# An antibody against ribosomal protein eL14

The target is eL14, a protein of the large ribosomal subunit of Methanococcus maripaludis. The site is its C-terminal helix and the flanking loops, where acidic side chains border a patch of leucine and alanine.

Target sequence: MAAIEVGRVCIKTLGREAGNTCVIVEVLDKNFVVIDGSVKRRRCNLKHVEPTDKKVDLEKAASTEEVKLALDAAGLL

Starting antibody Fv: VH: EVQLVQSGAEVKKPGSSVKVSCKASGGTFSNYRISWVRQAPGQGLEWMGGISFVLGTANYAQKFQGRVTITADESTSTAYMELSSLRSEDTAVYYCARFVVSGETRWIWGQGTLVTVSS VL: NFMLTQPHSVSESPGKTVTISCTRSSGSIESLLIYWYQQRPGSAPTTVIYRNNKRASGVPDRFSGSIDSSSNSASLTISGLKTEDEADYYCQSLDFSLHHWVFGGGTKLTVL

Computed backbone of the complex, before any changes:
């Protein structure tokens, strides 16, 4: 099972951005994370993302630009 | 640690094609975008295009669209760049490179492949 | 899409300070992550600055990077200039909308 953690690559499953690749940039609590990537950076319920087996390295306080760079370098964009 | 090893130097005639290989080793094959960058003698670095091993899709700089084809063979962890309709101005060193964001961000470069186009 | 423009060459005496500029043609420099590479003849480029202002491992403290939003440019500054710093220097960034890598034209640094 893929761990819920900073750098975890996910697919958004609900809303206008469903199907888009994103990454967890912050774990808020057991139900909520902050995501970014091919989605607008936002607070998101864990029920609305599907974690993948892929992870990228992110520095603390990673900007949207740094997130997109990490995803692109990993070939995920 | 990922290493990129390229095929050897080539001498080509105008109008022909060249295909340069770039074998990736030391890392997970499916986690890379491999880019191709060339440098003509006395000139700057020029990004040509790249391929995602994850998505299997290539993208190209506008200047090279229609003349360059970038492919990958997942079974051998090898990317290829083929440039057609060669001209003398295509004489250059061709690099494959991977951009690494883990820890310290940098390009990891292949050793370069000299392609000389002359009659 | 955008271009990154660098001076063709700069020169300065040992011990002095040189600054190499990298100007974005359209759009804001603030929306980019700028990288600086050093290239000596016959070698592949090596990273000296990543993500605007961070020095790569093994790069002396006299190398620094900065962003100037008012001139829409990035700068590489080398203080205490040494003859071994004579090289070509390139800035580079990613165009995220096109997934294209954009290199500056390069700057030849001569140390006299």
């Amino acid at each position: 099972m893929a761990a819920i953690e900073v750098g975890r690559v996910c697919i958004k499953t609900l809303g206008r951005e469903a199907g888009n690749t994103c990454v967890i940039v912050e774990v808020l609590d057991k139900n909520f994370v902050v995501i970014d990537g091919s989605v607008k950076r936002r607070r998101c319920n864990l029920k609305h993302v599907e974690p993948t087996d892929k992870k990228v390295d992110l520095e603390k306080a990673a900007s949207t630009e740094e997130v997109k760079l990490a995803l692109d370098a990993a070939g995920l964009l | 640690e990922v290493q990129l090893v390229q095929s050897g130097a080539e001498v080509k005639k105008p109008g022909s094609s060249v295909k340069v290989s770039c074998k990736a080793s030391g890392g997970t094959f499916s986690n890379y975008r491999i880019s191709w960058v060339r440098q003509a003698p006395g000139q700057g670095l020029e990004w040509m295009g790249g391929i995602s091993f994850v998505l299997g899709t290539a993208n190209y700089a506008q200047k090279f669209q229609g003349r360059v084809t970038i492919t990958a063979d997942e079974s051998t962890s090898t990317a290829y760049m083929e440039l057609s309709s060669l001209r003398s101005e295509d004489t250059a060193v061709y690099y494959c490179a991977r951009f690494v964001v883990s820890g310290e961000t940098r390009w990891i470069w292949g050793q370069g492949t000299l392609v000389t186009v002359s009659s | 899409n955008f271009m990154l423009t660098q001076p063709h060459s700069v020169s300065e005496s040992p011990g002095k300070t040189v600054t190499i500029s990298c100007t974005r043609s359209s759009g804001s420099i603030e929306s980019l992550l700028i990288y600086w590479y050093q290239q000596r003849p016959g070698s592949a480029p090596t990273t000296v600055i990543y993500r605007n202002n961070k020095r790569a491992s093994g790069v002396p403290d006299r190398f620094s990077g900065s962003i100037d939003s008012s001139s829409n440019s990035a700068s590489l500054t080398i203080s205490g200039l040494k003859t071994e710093d004579e090289a070509d220097y390139y800035c580079q960034s990613l165009d995220f909308s096109l997934h294209h890598w954009v290199f500056g034209g390069g700057t030849k640094l001569t140390v006299l």

All structures here are modelled, so every effect on binding is a prediction, not a measurement. Numbering runs sequentially along each chain. Each candidate is made from the running best and compared with it, and only substitutions that bring improvement as a set carry forward.

## The helix face and its surroundings

Candidate 1 changes heavy-chain valine 101 to tryptophan and light-chain tryptophan 101 to asparagine. The valine touches target Leu69, Ala70 and Ala73, and the light-chain tryptophan touches Leu69. Predicted binding is improved, making this the running best. Heavy-chain Trp101 spans target Asp57, Glu66, Leu69 and Ala70 and hydrogen-bonds to the Asp57 backbone, while light-chain Asn101 has no lasting contact. The large ring probably helps by bridging helix and loop, though neither substitution is tested alone.

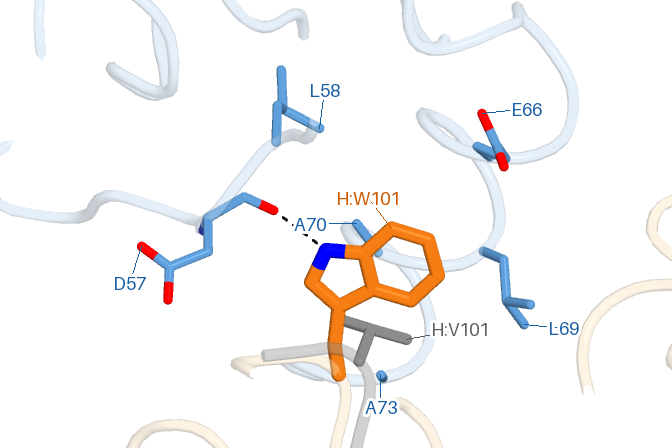
Heavy-chain valine 101 (gray) to tryptophan (orange), with target Asp57, Glu66, Leu69 and Ala70 in blue. In every panel, a dashed line is a polar contact in that particular model; the description keeps to bonds found in a majority of the models.

Candidate 2 changes heavy-chain arginine 33 to lysine, phenylalanine 99 to leucine and tryptophan 101 to valine, plus light-chain serine 31 to aspartate. The arginine holds target Asp72, Ala73 and Leu77, the phenylalanine covers Leu69 and Ala73, and the serine grazes Glu65. Computed binding goes down. Lysine keeps the Asp72 salt bridge, but the backbone hydrogen bonds from heavy-chain positions 33 and 101 disappear, a plausible cost.

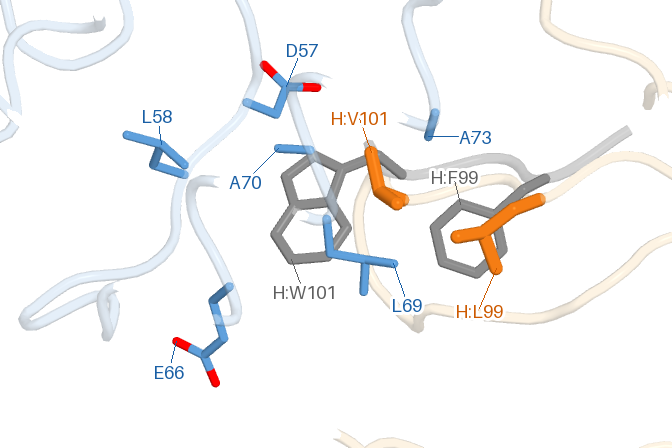
Heavy-chain tryptophan 101 to valine and phenylalanine 99 to leucine, with target Asp57, Leu69 and Ala73.

Candidate 3 changes heavy-chain asparagine 31 to histidine, serine 52 to alanine, phenylalanine 99 to leucine and tryptophan 101 to phenylalanine. The asparagine grazes target Lys54, the serine hydrogen-bonds to the Gly75 backbone, and both rings cover Leu69. Predicted binding is greatly reduced, and no reliable pose emerges. Alanine and phenylalanine lack the hydrogen-bond donors they replace, which may contribute.

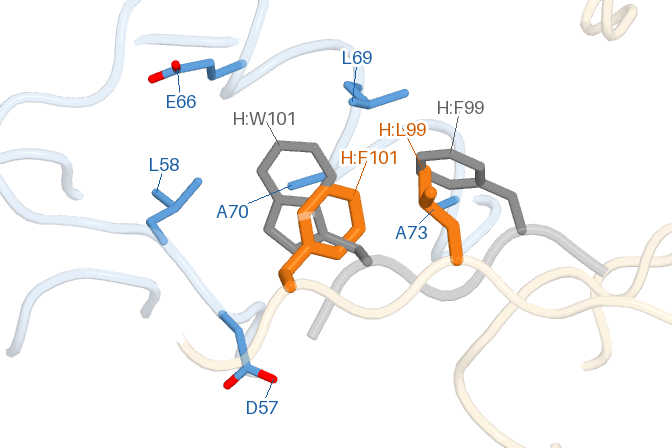
Heavy-chain tryptophan 101 to phenylalanine and phenylalanine 99 to leucine, with target Asp57, Leu69 and Ala73.

Candidate 4 changes heavy-chain leucine 55 to glutamate and light-chain leucine 33 to asparagine. The first leucine rests on target Leu77, the second on Glu65, Glu66 and Leu69. Computed binding goes down sharply. The antibody's placement is uncertain, so lost nonpolar packing is only a possible explanation.

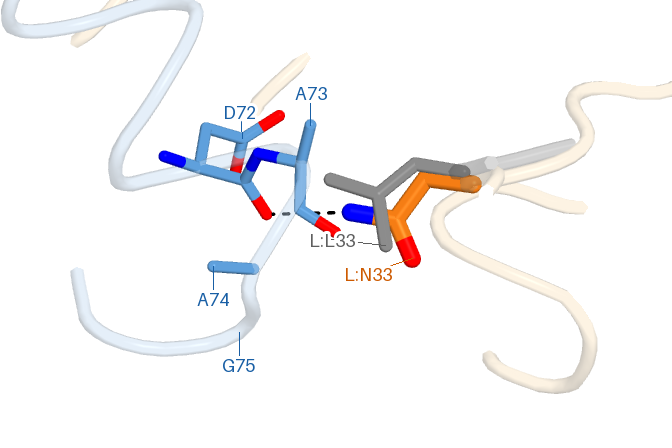
Light-chain leucine 33 to asparagine, with the old binder overlaid on the new pose beside target Asp72 to Gly75.

## The flanking loops and charged rim

Candidate 5 changes heavy-chain asparagine 31 to tryptophan, isoleucine 34 to leucine and phenylalanine 99 to leucine, plus light-chain serine 31 to aspartate. Of the old residues, only the phenylalanine makes firm contact, with target Leu69 and Ala73. Predicted binding is reduced. The new tryptophan reaches target Thr52, Lys54, Ala74 and Leu76, while heavy-chain Val54 loses Leu76. Added bulk may simply displace a neighbour.

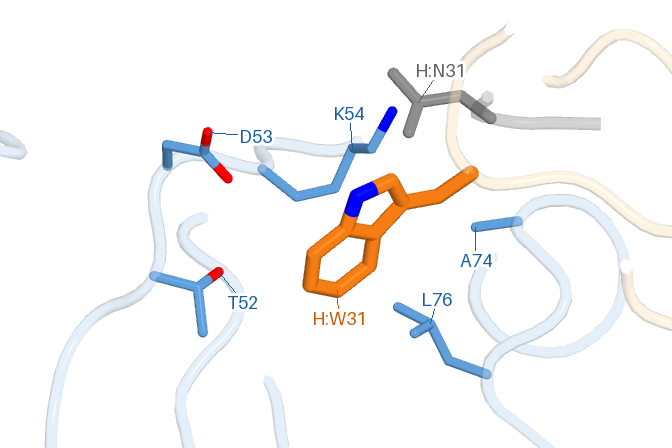
Heavy-chain asparagine 31 to tryptophan, with target Thr52, Lys54, Ala74 and Leu76.

Candidate 6 changes heavy-chain asparagine 31 to tyrosine and light-chain leucine 94 to tyrosine. The asparagine lies near target Lys54, the leucine against Leu69 and Asp72. Computed binding probably goes down. The tyrosines touch Lys54 and Leu69 respectively, but heavy-chain Trp101 and light-chain Leu33 both lose target Glu66, suggesting a poorer fit along the helix.

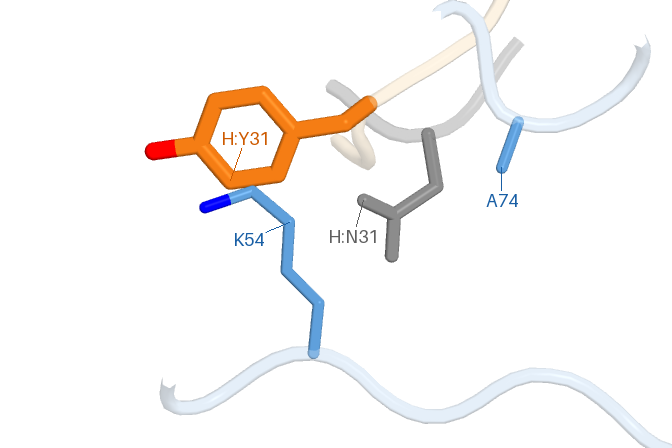
Heavy-chain asparagine 31 to tyrosine, with target Lys54 and Ala74.

Candidate 7 changes heavy-chain arginine 33 to histidine and light-chain arginine 51 to tyrosine. The first arginine pairs with target Asp72, the second with Glu59 and Glu66. Predicted binding is greatly reduced, with no dependable pose. Removing positive charges that face an acidic surface is the likely cause.

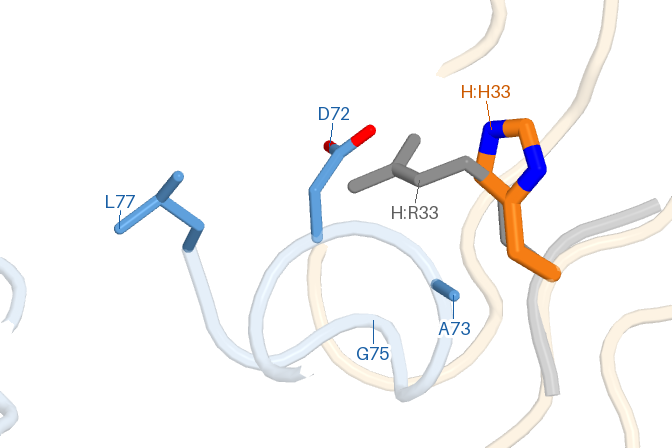
Heavy-chain arginine 33 to histidine, with target Asp72, Ala73 and Leu77.

Candidate 8 changes heavy-chain serine 102 to glycine and glycine 103 to proline, plus light-chain isoleucine 29 to lysine and leucine 94 to tyrosine. The heavy-chain pair brushes target Asp57, the isoleucine has no stable contact, and the leucine meets Leu69 and Asp72. Computed binding goes down. Tyrosine adds a hydrogen bond to Asp72, but heavy-chain Arg33 loses target Leu77 and light-chain Leu33 loses Leu69. These losses may outweigh the gain.

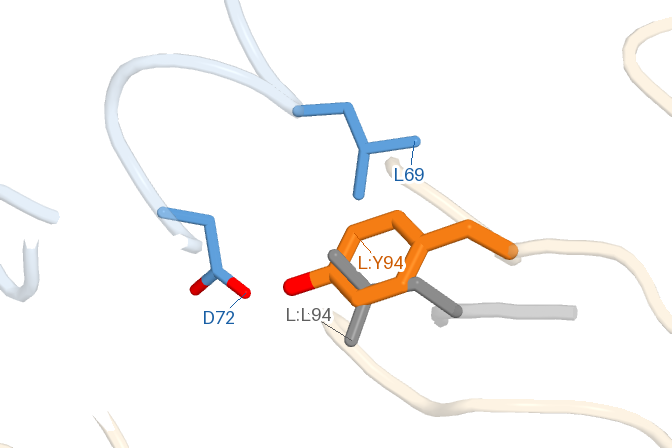
Light-chain leucine 94 to tyrosine, with target Leu69 and Asp72.

Candidate 9 changes heavy-chain asparagine 31 to histidine, near target Lys54, and light-chain isoleucine 34 to valine, outside the contact surface. Predicted binding is essentially unchanged. Histidine hydrogen-bonds to Lys54 while heavy-chain Arg33 loses its backbone bond to target Ala73, perhaps an even trade.

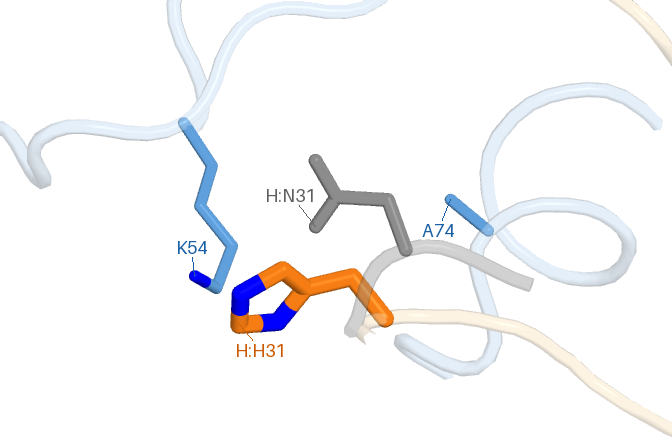
Heavy-chain asparagine 31 to histidine, with target Lys54 and Ala74.

Candidate 10 changes heavy-chain asparagine 31 to tyrosine and tyrosine 32 to arginine, plus light-chain serine 31 to aspartate and leucine 94 to tyrosine. The heavy-chain pair skims target Ala73 and Ala74, the serine skims Glu65, and the leucine meets Leu69 and Asp72. Predicted binding is reduced. Hydrogen bonds form to target Gly75 and Asp72, but heavy-chain Phe99 loses Leu69 and light-chain His99 loses Leu77. Again, new bonds seem not to repay lost packing.

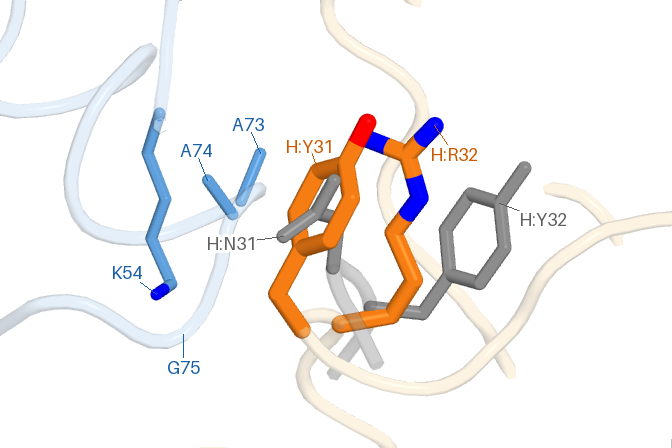
Heavy-chain asparagine 31 to tyrosine and tyrosine 32 to arginine, with target Lys54, Ala74 and Gly75.

Candidate 11 changes heavy-chain serine 102 to asparagine and light-chain tyrosine 35 to methionine. The serine brushes target Asp57, and the tyrosine lies against Leu69. Computed binding stays about level. Asparagine hydrogen-bonds to the backbone of target Lys55 and Asp57, while methionine makes no lasting contact. A better hold on the loop may offset a poorer one on the helix.

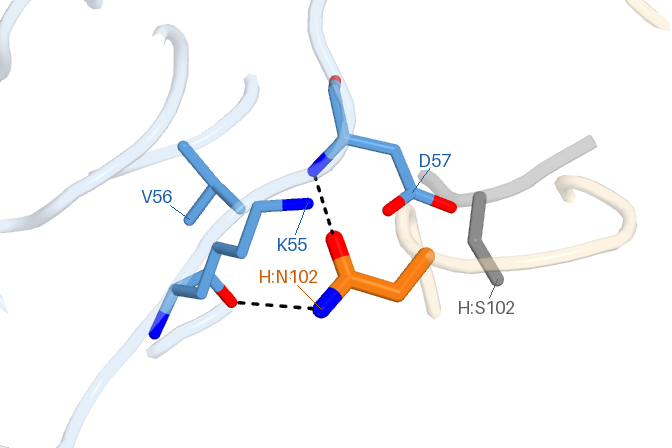
Heavy-chain serine 102 to asparagine, with target Lys55, Val56 and Asp57.

Candidate 12 changes light-chain leucine 33 to lysine and phenylalanine 96 to tyrosine. Both old residues touch target Glu65 and Leu69. Computed binding goes down steeply, and the pose cannot be trusted. Despite its glutamates, this stretch of helix may need nonpolar partners, consistent with candidate 4.

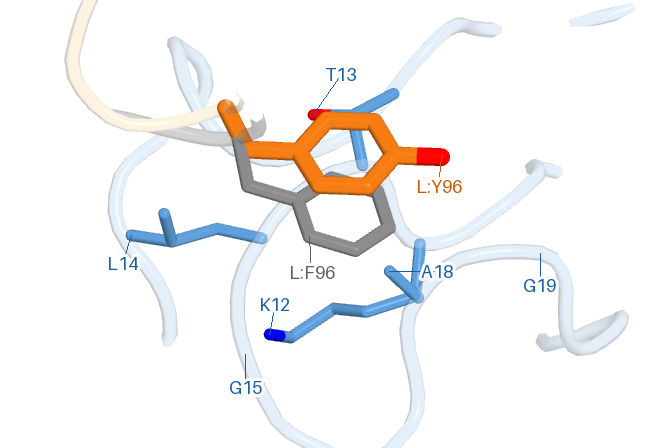
Light-chain phenylalanine 96 to tyrosine, with the old binder overlaid on the new pose beside target Lys12 to Gly15.

Candidate 13 changes heavy-chain asparagine 31 to aspartate, phenylalanine 99 to leucine and threonine 105 to serine, plus light-chain serine 31 to aspartate. The asparagine grazes target Lys54, the phenylalanine covers Leu69 and Ala73, the threonine has no stable contact, and the light-chain serine grazes Glu65. Predicted binding is improved, and all four substitutions enter the running best.

Heavy-chain Asp31 forms a salt bridge with target Lys54, and leucine preserves the helix contacts. Light-chain Asp31 sits near the like-charged target Glu65, apparently tolerably. The salt bridge is the likeliest benefit, since candidate 5 shares the leucine and light-chain aspartate, but it is not isolated.

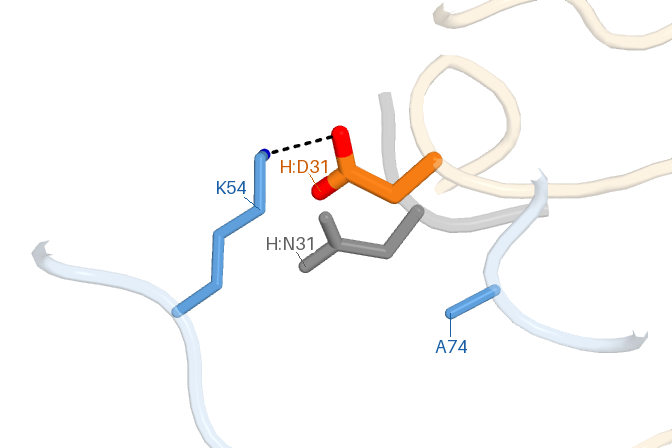
Heavy-chain asparagine 31 to aspartate, with target Lys54 and Ala74.

## Around target Leu69 and Asp72

Candidate 14 changes heavy-chain phenylalanine 29 to serine, arginine 33 to lysine and tryptophan 101 to valine, plus light-chain asparagine 101 to tryptophan. The arginine pairs with target Asp72 and the old tryptophan bridges Asp57 and the helix, while the others lack stable contacts. Predicted binding is roughly unchanged. Lysine retains the salt bridge, valine reaches only target Ala70 and Ala73, and neither other newcomer engages steadily. Packing gained elsewhere, including on target Lys54, may compensate.

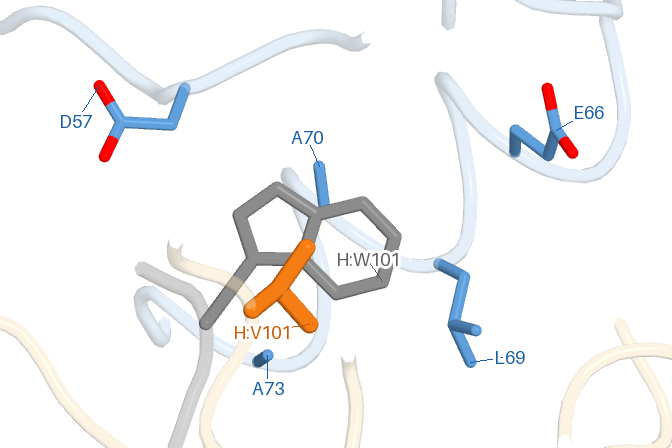
Heavy-chain tryptophan 101 to valine, with target Asp57, Leu69, Ala70 and Ala73.

Candidate 15 changes only heavy-chain arginine 33 to lysine and tryptophan 101 to valine, starting from the same contacts. Computed binding goes down. The backbone bonds to target Leu77 and Asp57 vanish, and packing around Leu69 thins. Candidate 14's other two substitutions therefore seem to offset a cost.

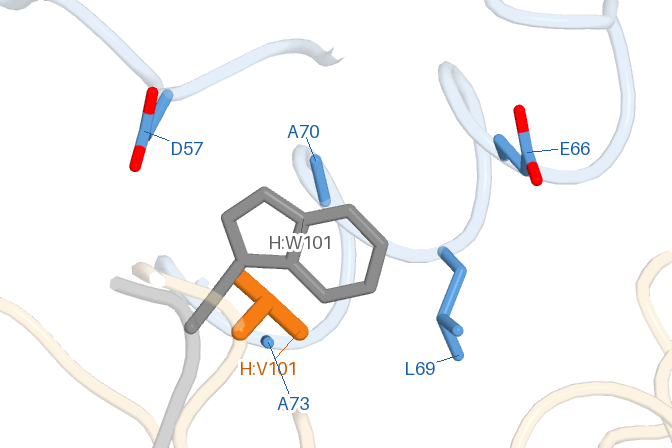
Heavy-chain tryptophan 101 to valine, with target Asp57, Glu66, Leu69 and Ala70.

Candidate 16 changes heavy-chain arginine 33 to lysine, opposite target Asp72, and light-chain asparagine 101 to tryptophan, where there is no lasting contact. Computed binding holds about steady. Lysine keeps the salt bridge and the bond to target Leu77, and tryptophan meets Leu69. Either positive side chain appears workable in this setting.

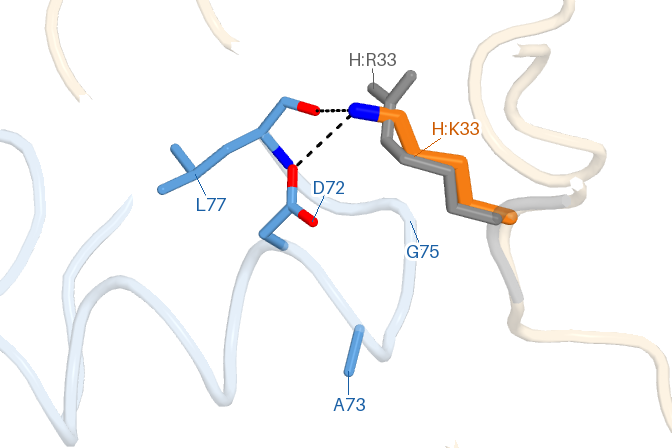
Heavy-chain arginine 33 to lysine, with target Asp72, Ala73 and Leu77.

Candidate 17 changes heavy-chain phenylalanine 29 to serine and phenylalanine 53 to methionine, plus light-chain leucine 98 to valine and asparagine 101 to tryptophan. None of the old residues touches the target consistently. Predicted binding is greatly improved, and this becomes the running best. Of the four, only light-chain Trp101 makes contact, joining heavy-chain Trp101 on target Leu69 as light-chain Phe96 leaves it. Having both tryptophans may help, but candidate 16 also has both, and the contacts do not explain so large a gain.

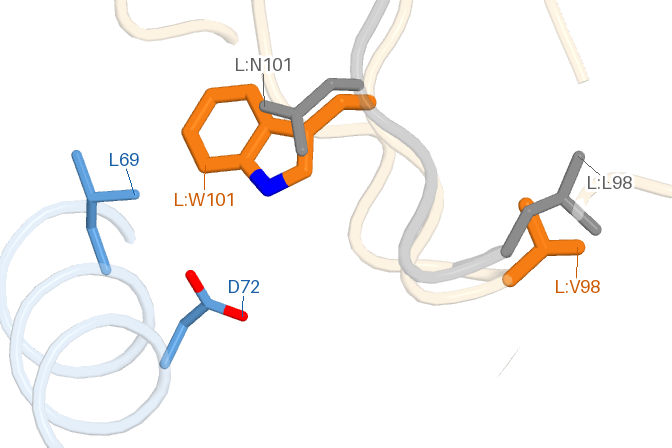
Light-chain asparagine 101 to tryptophan and leucine 98 to valine, with target Leu69 and Asp72.

Candidate 18 changes heavy-chain aspartate 31 to asparagine, leucine 99 to asparagine and tryptophan 101 to valine, plus light-chain aspartate 31 to glycine. The heavy-chain aspartate pairs with target Lys54, the leucine and tryptophan cover Leu69 and Ala73, and the light-chain aspartate neighbours Glu65. Predicted binding is reduced. The Lys54 salt bridge is gone, and heavy-chain Asn99 and Val101 both miss Leu69. Relieving the like-charge pairing apparently cannot make up for this.

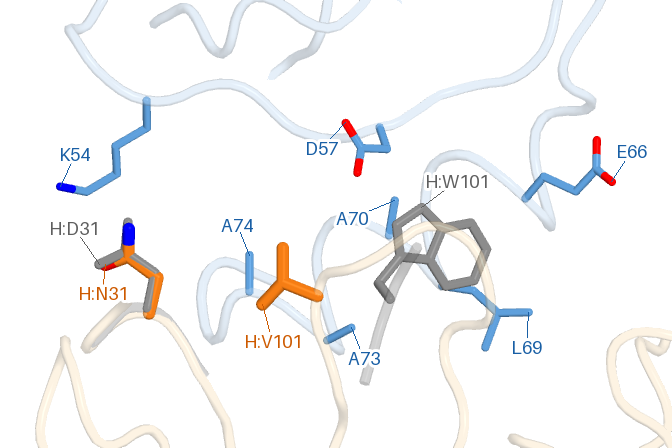
Heavy-chain tryptophan 101 to valine and aspartate 31 to asparagine, with target Lys54, Asp57 and Leu69.

## The whole interface

Candidate 17 is the overall best, with a confidently modelled interface and predicted binding greatly improved over the start. It carries heavy-chain Ser29, Asp31, Met53, Leu99, Trp101 and Ser105, and light-chain Asp31 and Val98, with the original light-chain Trp101 restored.

Final sequence: VH: EVQLVQSGAEVKKPGSSVKVSCKASGGTSSDYRISWVRQAPGQGLEWMGGISMVLGTANYAQKFQGRVTITADESTSTAYMELSSLRSEDTAVYYCARLVWSGESRWIWGQGTLVTVSS VL: NFMLTQPHSVSESPGKTVTISCTRSSGSIEDLLIYWYQQRPGSAPTTVIYRNNKRASGVPDRFSGSIDSSSNSASLTISGLKTEDEADYYCQSLDFSVHHWVFGGGTKLTVL

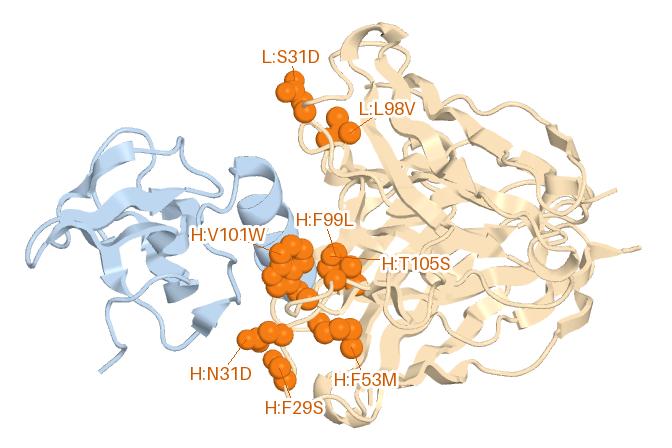
The final complex, with the target pale blue, the binder pale orange and side chains that differ from the start as orange spheres.

The predictions favor a hydrophobic enclosure for target Leu69, built from heavy-chain Leu99 and Trp101 and light-chain Leu33, Tyr35, Leu94 and Trp101. Around it they favor complementary charges: heavy-chain Asp31 for target Lys54, a positive residue at heavy-chain 33 for target Asp72, and light-chain Arg51 for target Glu66. Heavy-chain Trp101 and Ser52 add hydrogen bonds to the target backbone at Asp57 and Gly75.

The predictions disfavor designs with a polar residue at light-chain 33, tyrosine at light-chain 94, a large ring at heavy-chain 31, or both interface arginines neutralized. Because the substitutions come in groups, these are tendencies, and the broadest is to avoid buying contacts at the rim with packing on the helix.